# Mutating an antibody Fv against Bacillus RemB

The target is the extracellular matrix regulator RemB from Bacillus.

Target sequence: MYISIGGDQVVKAKDLLAVLDCQTVKNSSSVQEFLGKWPVKPIQIGTDTCKSIVVTANHIYFSPLSSSTLIKRSKRGPLYD

Starting Fv, numbered sequentially along each chain: VH: QVQLVQSGAEVKKPGSSVKVSCKASGGIENYIKNSWVRQAPGQGLEWMGWIQPVFDDTNYAQKFQGRVIITADESSNTAYMELNSLKSEDTAVYYCAKPDYNSDGPYDWFTSLVFDIWGQGTMVTVSS VL: DIVLTQTPLSLPVSLGDQASISCRSSQSLVDSDGDNYLHWYLQKPGQSPKLLIYKASNRASGVPDRFSGSGSGTDFTLKISRVEAEDLGVYFCSQSYNGKTLTFGAGTKLELK

Predicted complex (target, then binder):
Amino acid sequence: MYISIGGDQVVKAKDLLAVLDCQTVKNSSSVQEFLGKWPVKPIQIGTDTCKSIVVTANHIYFSPLSSSTLIKRSKRGPLYD
Amino acid sequence: QVQLVQSGAEVKKPGSSVKVSCKASGGIENYIKNSWVRQAPGQGLEWMGWIQPVFDDTNYAQKFQGRVIITADESSNTAYMELNSLKSEDTAVYYCAKPDYNSDGPYDWFTSLVFDIWGQGTMVTVSS
Amino acid sequence: DIVLTQTPLSLPVSLGDQASISCRSSQSLVDSDGDNYLHWYLQKPGQSPKLLIYKASNRASGVPDRFSGSGSGTDFTLKISRVEAEDLGVYFCSQSYNGKTLTFGAGTKLELK
């Protein structure tokens, strides 16, 4: 099952580790430090201001979609994707 | 290799403003803290502030708070530093600088304030 | 603000000499993981600064191994084992301990006697 996370970018639902709100991350030094040590370069989706950060097994994505929107998409069956 | 290319030298009068541009050949990475550093003639380096576009976030050195505005235009791959209410002591070379996350170093791509890549500098002269 | 004090401010050398530059911080720069957020730059005349050492002891890419950094907490040292002409210029330390702000030392000019 794939989840659209903005633009044409999709991720496998089983690879999804976390969806973080960008304002929460902006205000947390410890979360920023943890994410900043991730071994691969993050993937920017478009040029819009970040609303959520999507952490998967392989990549980190900066999404223009809210964390609540992505959480709703992750709970849908394939018929809604 | 990524290059930072800055706008040309400027001569300004006291009380005016200057806006220096910094274009990144590889694009602006919106998660990196893009910094501005200045150097008065014969003097040391002075950090002015950074922008982190991913959060629409800025942080300025206390000395420049209220006079400096740092912005980025991701569609044109350009960062800007605007300094207002210019004084003669603002005469300096202004640099943009950022980490290089294409290197294999143990850099924190998100939080780093270690400057691998520097622009060529922009001389701003403030004289009456 | 964290103040960095560099000594000496001027260091006259002959080519082939060993050189040693000190940077002292008003506050500890080591985190709970043991990383020291103290960095070294060289600025040659008419050029932009160039990163030499990051996190106290790590050489940046392309930096010769005659440059070494050491120290922890508040006291840091940059050493050049054999000074070459290309090493002349002004050396700056910088700190980034809190990840939000940064300061520079005043600089040490490495110059020929």

None of these binders has been made or tested, and every structure and binding effect is a prediction.

## Step 1: heavy-chain F55W/D57K

Both mutations fall in CDR-H2, where F55 rests against target C22, V25, K26 and I53, and D57 lies against target K26. The variant is predicted to bind far worse than the starting design, which remains the running best.

No reliable complex emerges. Tryptophan may crowd the phenylalanine's site, and lysine may repel target K26, but the effects cannot be separated.

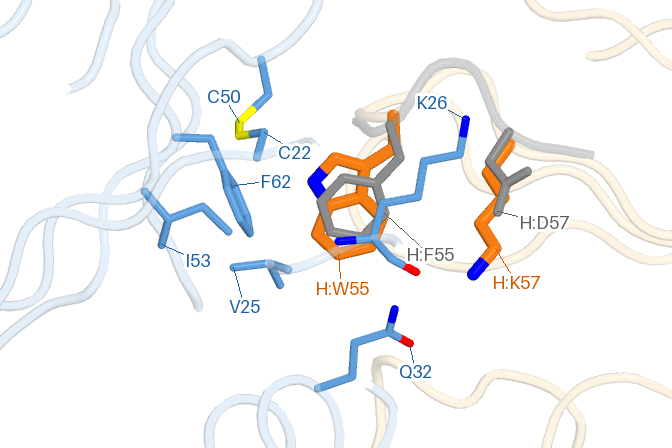
Heavy-chain F55W/D57K is overlaid on the earlier pose near target C22, V25, K26 and I53, with old side chains gray, new ones orange and target residues blue. In every panel, a dashed line is a polar contact in that particular model; a bond that most other predictions lack is treated as absent in the text.

## Step 2: heavy-chain V54I

V54 in CDR-H2 touches target C50 and F62 and shares a backbone hydrogen bond with C50. With isoleucine, predicted binding is about the same, and valine stays.

I54 meets the same residues but lacks the hydrogen bond. Its extra carbon seems to fit without adding anything useful.

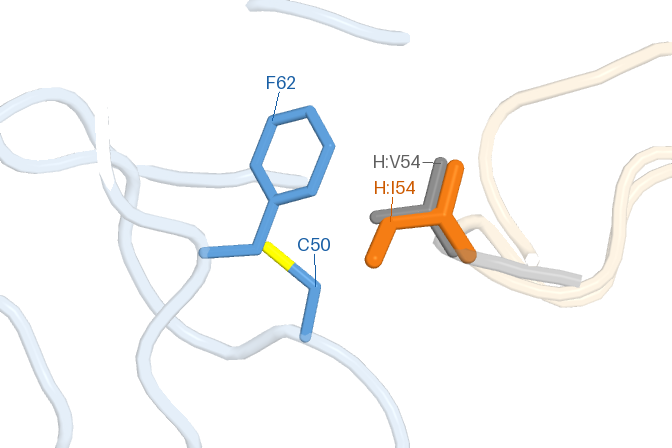
Heavy-chain V54I is shown beside target C50 and F62.

## Step 3: heavy-chain D108Y/W109L

In CDR-H3, D108 touches target G36, while W109 covers target G36 and P42 and hydrogen-bonds to the backbones of G36 and W38. The pair underperforms badly in silico and is dropped.

The variant's placement is uncertain. Leucine lacks tryptophan's broad ring and side-chain hydrogen-bond donor, a plausible cost, though the tyrosine may contribute too.

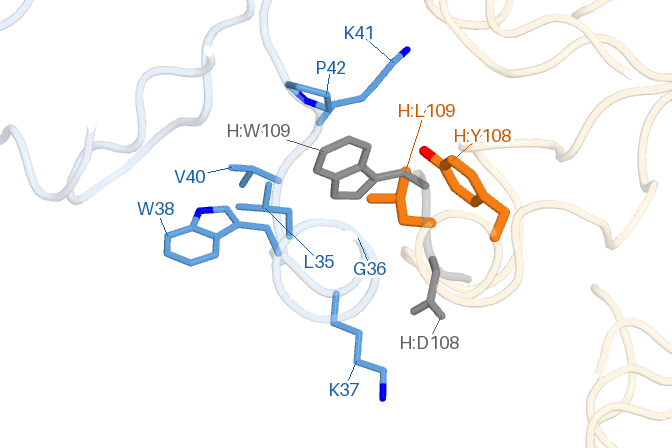
Heavy-chain D108Y/W109L is overlaid on the earlier pose near target G36, K37, W38 and P42.

## Step 4: heavy-chain D57Y / light-chain Y37A

Heavy-chain D57 contacts target K26, and light-chain Y37 in CDR-L1 grazes target E33. Predicted binding is much weaker, so neither mutation is kept.

There is no trustworthy pose to inspect. Removing an acid beside a lysine could cost attraction, while trimming the tyrosine could leave neighboring loops unsupported.

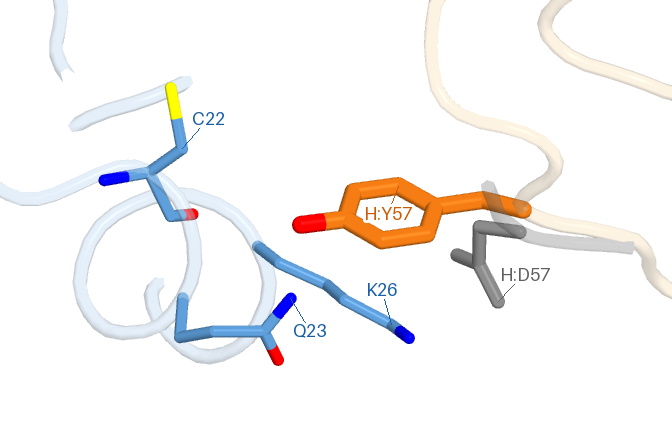
Heavy-chain D57Y is overlaid on the earlier pose near target C22, Q23 and K26.

## Step 5: heavy-chain Y31F

Y31 in CDR-H1 lies against target P42 and F62. Removing its hydroxyl makes little difference to predicted binding, and the running best keeps tyrosine.

F31 retains those contacts and also reaches target K41, suggesting that the ring does most of the work here.

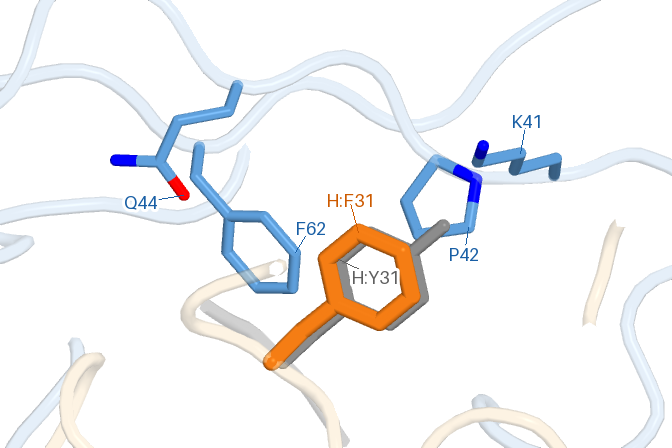
Heavy-chain Y31F appears with target K41, P42, Q44 and F62.

## Step 6: heavy-chain K33Q

K33 in CDR-H1 has no consistent contact with RemB. Glutamine here is expected to hurt greatly and is not adopted.

The complex becomes uncertain, and direct contacts do not explain why. The lysine may support loop shape or balance nearby acidic residues.

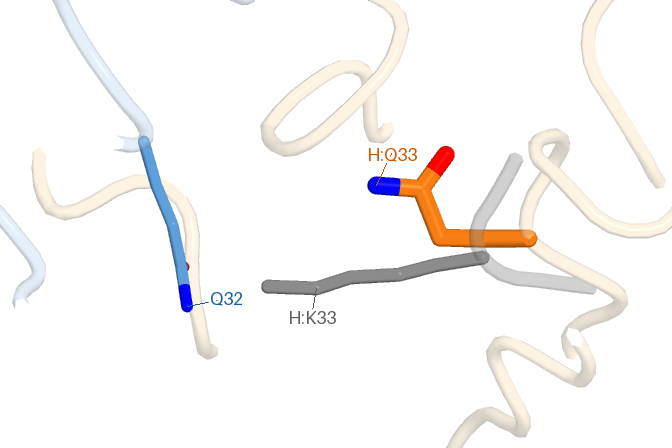
Heavy-chain K33Q is shown with target Q32.

## Step 7: heavy-chain F110L / light-chain D31Q

Heavy-chain F110 in CDR-H3 touches target Q32, G36 and F62. Light-chain D31 in CDR-L1 sits close to target E33, another negative charge. The variant is predicted to bind better and becomes the running best.

Heavy-chain L110 keeps only the Q32 contact. Light-chain Q31 has no steady partner, while light-chain D33 now presses against target K37. Relief of charge repulsion is a plausible reason for the gain, although neither mutation is tried alone.

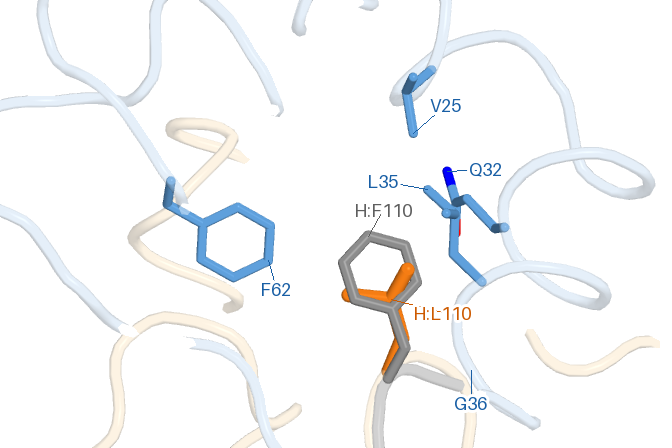
Heavy-chain F110L appears among target Q32, L35, G36 and F62.

## Step 8: heavy-chain N30R/D56G

N30 in CDR-H1 rests on target Q44 and hydrogen-bonds to it through its own backbone. D56 in CDR-H2 only brushes target K26. Predicted binding is far weaker than for the running best, and the pair is discarded.

No dependable pose results. Arginine may be too large for its site, or glycine may loosen CDR-H2.

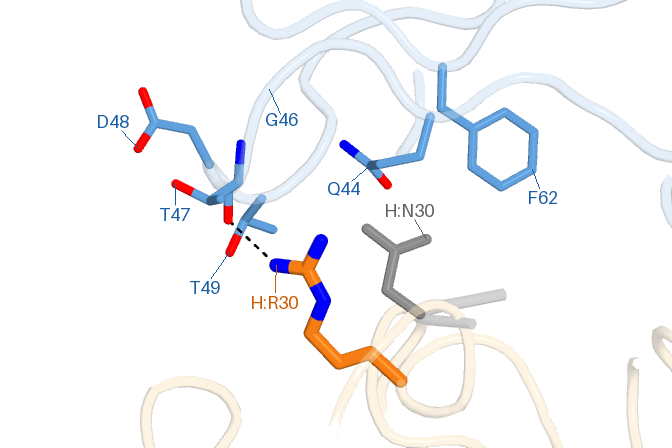
Heavy-chain N30R is shown near target Q44, T47, D48 and T49.

## Step 9: light-chain G99H

G99 in CDR-L3 has no side chain and no lasting target contact. The histidine variant outperforms the running best in silico and replaces it.

H99 lies against target E33 and hydrogen-bonds to it. Elsewhere, heavy-chain D108 gains a salt bridge to target K37, and heavy-chain Y31 loses a contact with target Q44. Histidine probably helps by spanning a gap and offering the glutamate a donor.

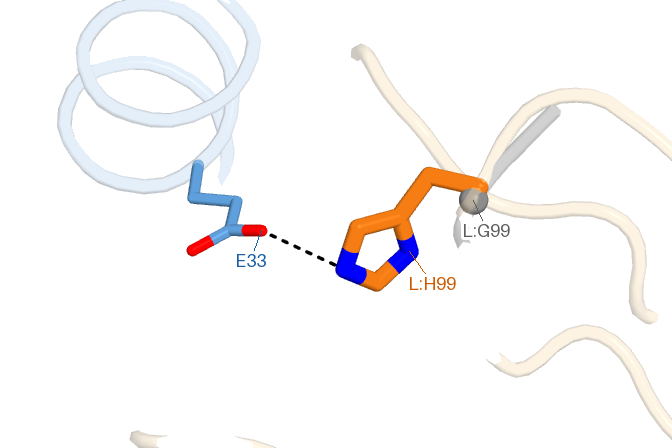
Light-chain G99H appears beside target E33.

## Step 10: heavy-chain N30G/F55H

N30 touches target Q44, and F55 occupies the patch formed by target C22, V25, K26 and I53. Together these mutations are expected to hurt severely, so both are left behind.

The new contacts cannot be assigned reliably. Histidine is smaller and more polar than phenylalanine and likely suits this largely hydrophobic patch poorly. Glycine also removes the side chain beside target Q44.

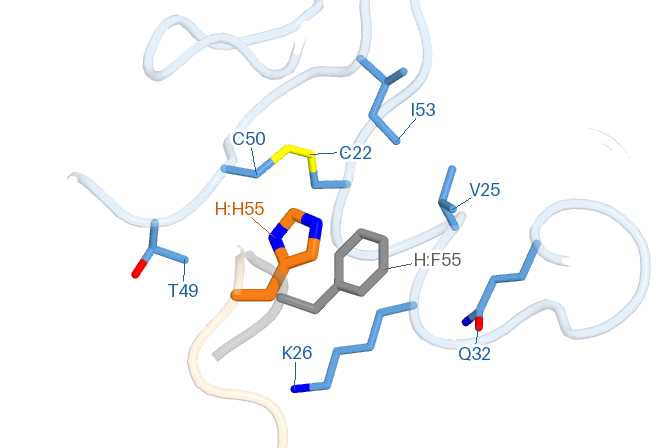
Heavy-chain F55H is overlaid on the earlier pose near target C22, V25, K26 and I53.

## Step 11: heavy-chain Y31F/P53S

Y31 contacts target P42 and F62, while P53 in CDR-H2 skims target T49. This variant is predicted to bind far worse, leaving the running best unchanged.

It has no well-defined pose. Since Y31F alone is neutral in step 5, on an earlier background, suspicion falls on P53S. Proline's rigidity may hold heavy-chain V54 and F55 in position.

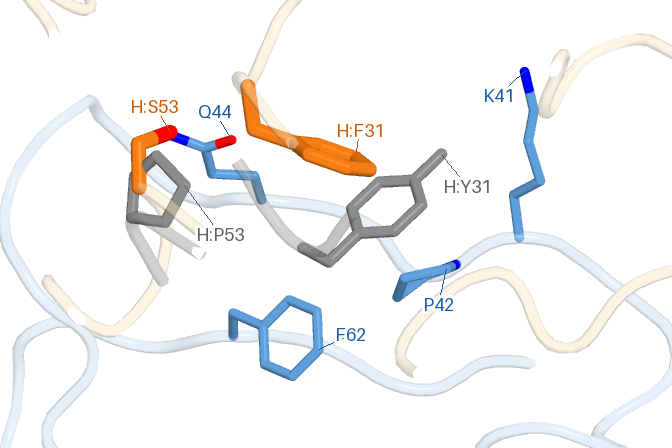
Heavy-chain Y31F/P53S is overlaid on the earlier pose near target K41, P42, Q44 and F62.

## Step 12: heavy-chain F55L

The F55 ring spans target C22, V25, K26 and I53. Leucine underperforms in silico, and phenylalanine stays.

L55 reaches only C22, and a new hydrogen bond from the heavy-chain D56 backbone to target K26 does not compensate. Hydrophobicity alone appears insufficient without the ring's breadth.

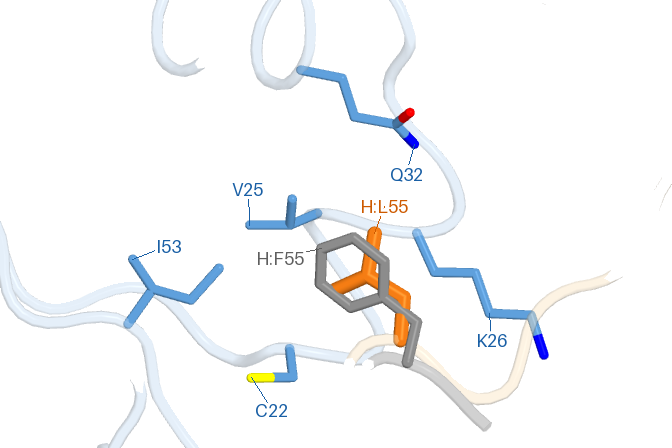
Heavy-chain F55L is shown with target C22, V25, K26 and I53.

## Step 13: heavy-chain Y31W/L110F

Y31 sits against target P42 and F62, and L110 now touches target Q32 and L35. Enlarging both leaves predicted binding essentially level, and neither change is carried forward.

W31 adds target K41, and F110 adds target G36 and F62. Heavy-chain W109 trades target L35 for V40 and K41, while heavy-chain V54 loses its packing against target C50. Gains and losses may cancel. That phenylalanine can return hints that light-chain D31Q matters more in step 7, though Y31W clouds the comparison.

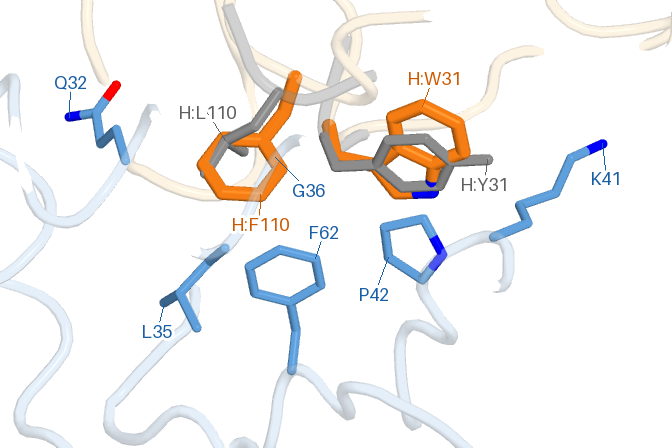
Heavy-chain Y31W/L110F appears with target Q32, L35, G36, K41, P42 and F62.

## Step 14: heavy-chain I28F/Y101P

I28 in CDR-H1 has no regular target partner, and Y101 in CDR-H3 leans on target K41. Predicted binding is stronger, and both mutations enter the running best.

F28 only grazes target Q44, as P101 does target K41. Nearby, heavy-chain W109 gives up target L35 but settles against V40 and hydrogen-bonds to its backbone. The heavy-chain D56 backbone also bonds to target K26. The benefit therefore looks indirect, perhaps through proline shaping CDR-H3, but either mutation could be responsible.

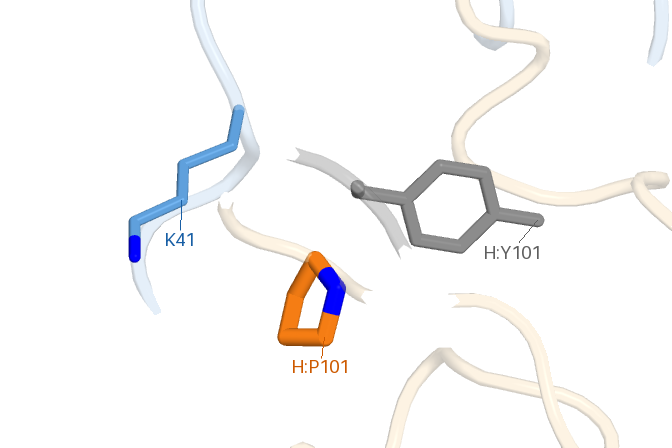
Heavy-chain Y101P is shown beside target K41.

## Step 15: heavy-chain F55W/D108P

F55 fills its usual patch and now hydrogen-bonds through its backbone to target K26. D108 forms a salt bridge with target K37. The variant underperforms by a wide margin in silico and is set aside.

W55 still covers target C22, V25, K26 and I53, but without the hydrogen bond. P108 touches target G36 and cannot form the salt bridge. Heavy-chain W109 loses its hold on target V40, and light-chain Y37 loses a hydrogen bond to target K37. Proline may distort CDR-H3, although F55W could share the blame.

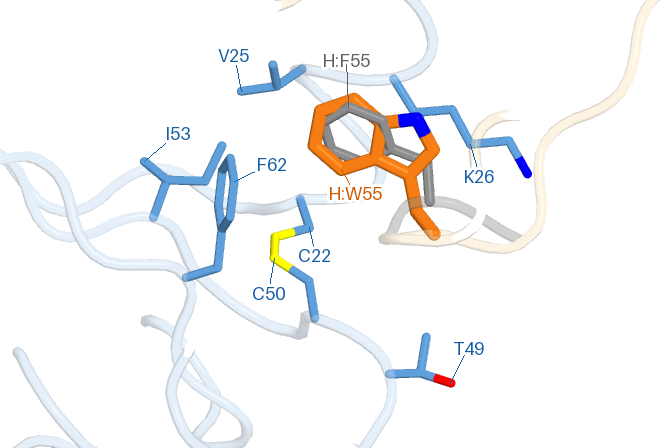
Heavy-chain F55W appears among target C22, V25, K26 and I53.

## Step 16: heavy-chain D56G

D56 hydrogen-bonds through its backbone to target K26. With glycine, the Fv is predicted to bind worse, so aspartate is retained.

G56 makes only glancing contact with target K26 and T49. Hydrogen bonds from heavy-chain F55 to target K26 and from heavy-chain W109 to target V40 disappear. Heavy-chain L110 gains target G36, but heavy-chain T111 leaves target E33, which now lies near the like-charged light-chain D33. Glycine's flexibility may let the interface shift, and could account for part of the loss in step 8.

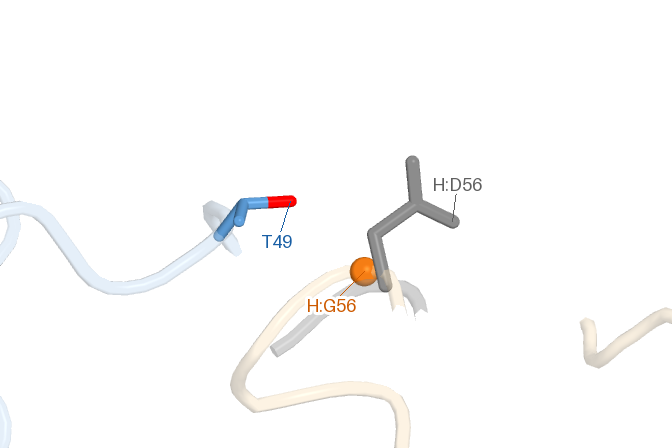
Heavy-chain D56G is shown with target T49.

## Step 17: heavy-chain V54I/F55L

V54 touches target F62 and pairs its backbone with target C50. F55 covers target C22, V25, K26 and I53. Predicted binding is much weaker for this combination, and the running best stands.

I54 contacts target Q44, C50 and F62 but again lacks the backbone hydrogen bond. L55 scarcely reaches target C22, K26 and Q32. Steps 2 and 12 point to F55L as the main cost, possibly compounded by the missing bond.

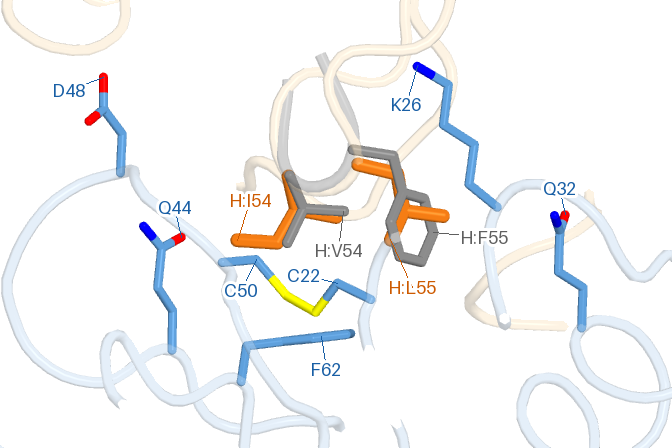
Heavy-chain V54I/F55L appears with target C22, K26, Q32, Q44, C50 and F62.

## The final design

The overall best comes from step 14 and carries heavy-chain I28F/Y101P/F110L and light-chain D31Q/G99H. It is predicted to bind far better than the starting Fv, and its interface is modelled with confidence.

Final sequence: VH: QVQLVQSGAEVKKPGSSVKVSCKASGGFENYIKNSWVRQAPGQGLEWMGWIQPVFDDTNYAQKFQGRVIITADESSNTAYMELNSLKSEDTAVYYCAKPDPNSDGPYDWLTSLVFDIWGQGTMVTVSS VL: DIVLTQTPLSLPVSLGDQASISCRSSQSLVQSDGDNYLHWYLQKPGQSPKLLIYKASNRASGVPDRFSGSGSGTDFTLKISRVEAEDLGVYFCSQSYNHKTLTFGAGTKLELK

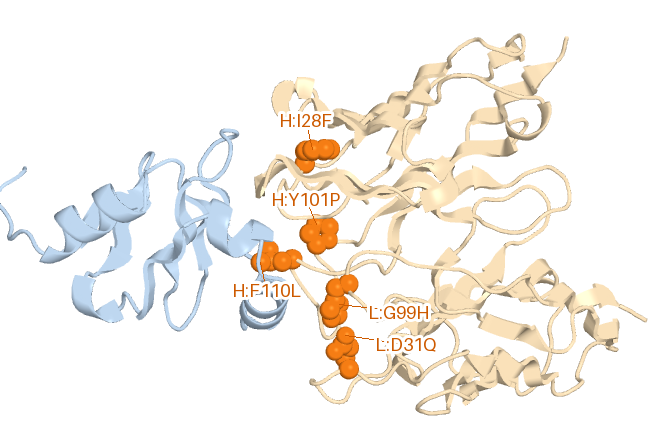
The final complex is shown with RemB pale blue, the Fv pale orange and side chains that differ from the start as orange spheres.

## What RemB wants from a binder

The predictions favor an interface built on heavy-chain aromatic rings. Position 55 prefers phenylalanine against target C22, V25, K26 and I53: leucine is expected to hurt, as is every tried pair containing histidine or tryptophan there. Heavy-chain W109 combines broad packing with hydrogen bonds to the backbones of target G36, W38 and V40. Heavy-chain position 31 appears to accept different aromatics over target P42 and F62, and position 110 either leucine or phenylalanine.

Around this core, the predictions favor polar complementarity. Target K37 pairs with heavy-chain D108 and light-chain D33 and D35. Target E33 suits a donor such as light-chain H99, and probably a neutral residue rather than an acid at light-chain position 31.

Loop support also seems to count. The predictions favor keeping heavy-chain K33, D56 and probably P53, along with the F28/P101 pair. Heavy-chain N30 and D57 are best left alone too, though the evidence comes only from paired mutations. The changes to avoid are shrinking the central aromatics, putting glycine at heavy-chain position 56, and replacing a residue simply because it does not touch the target.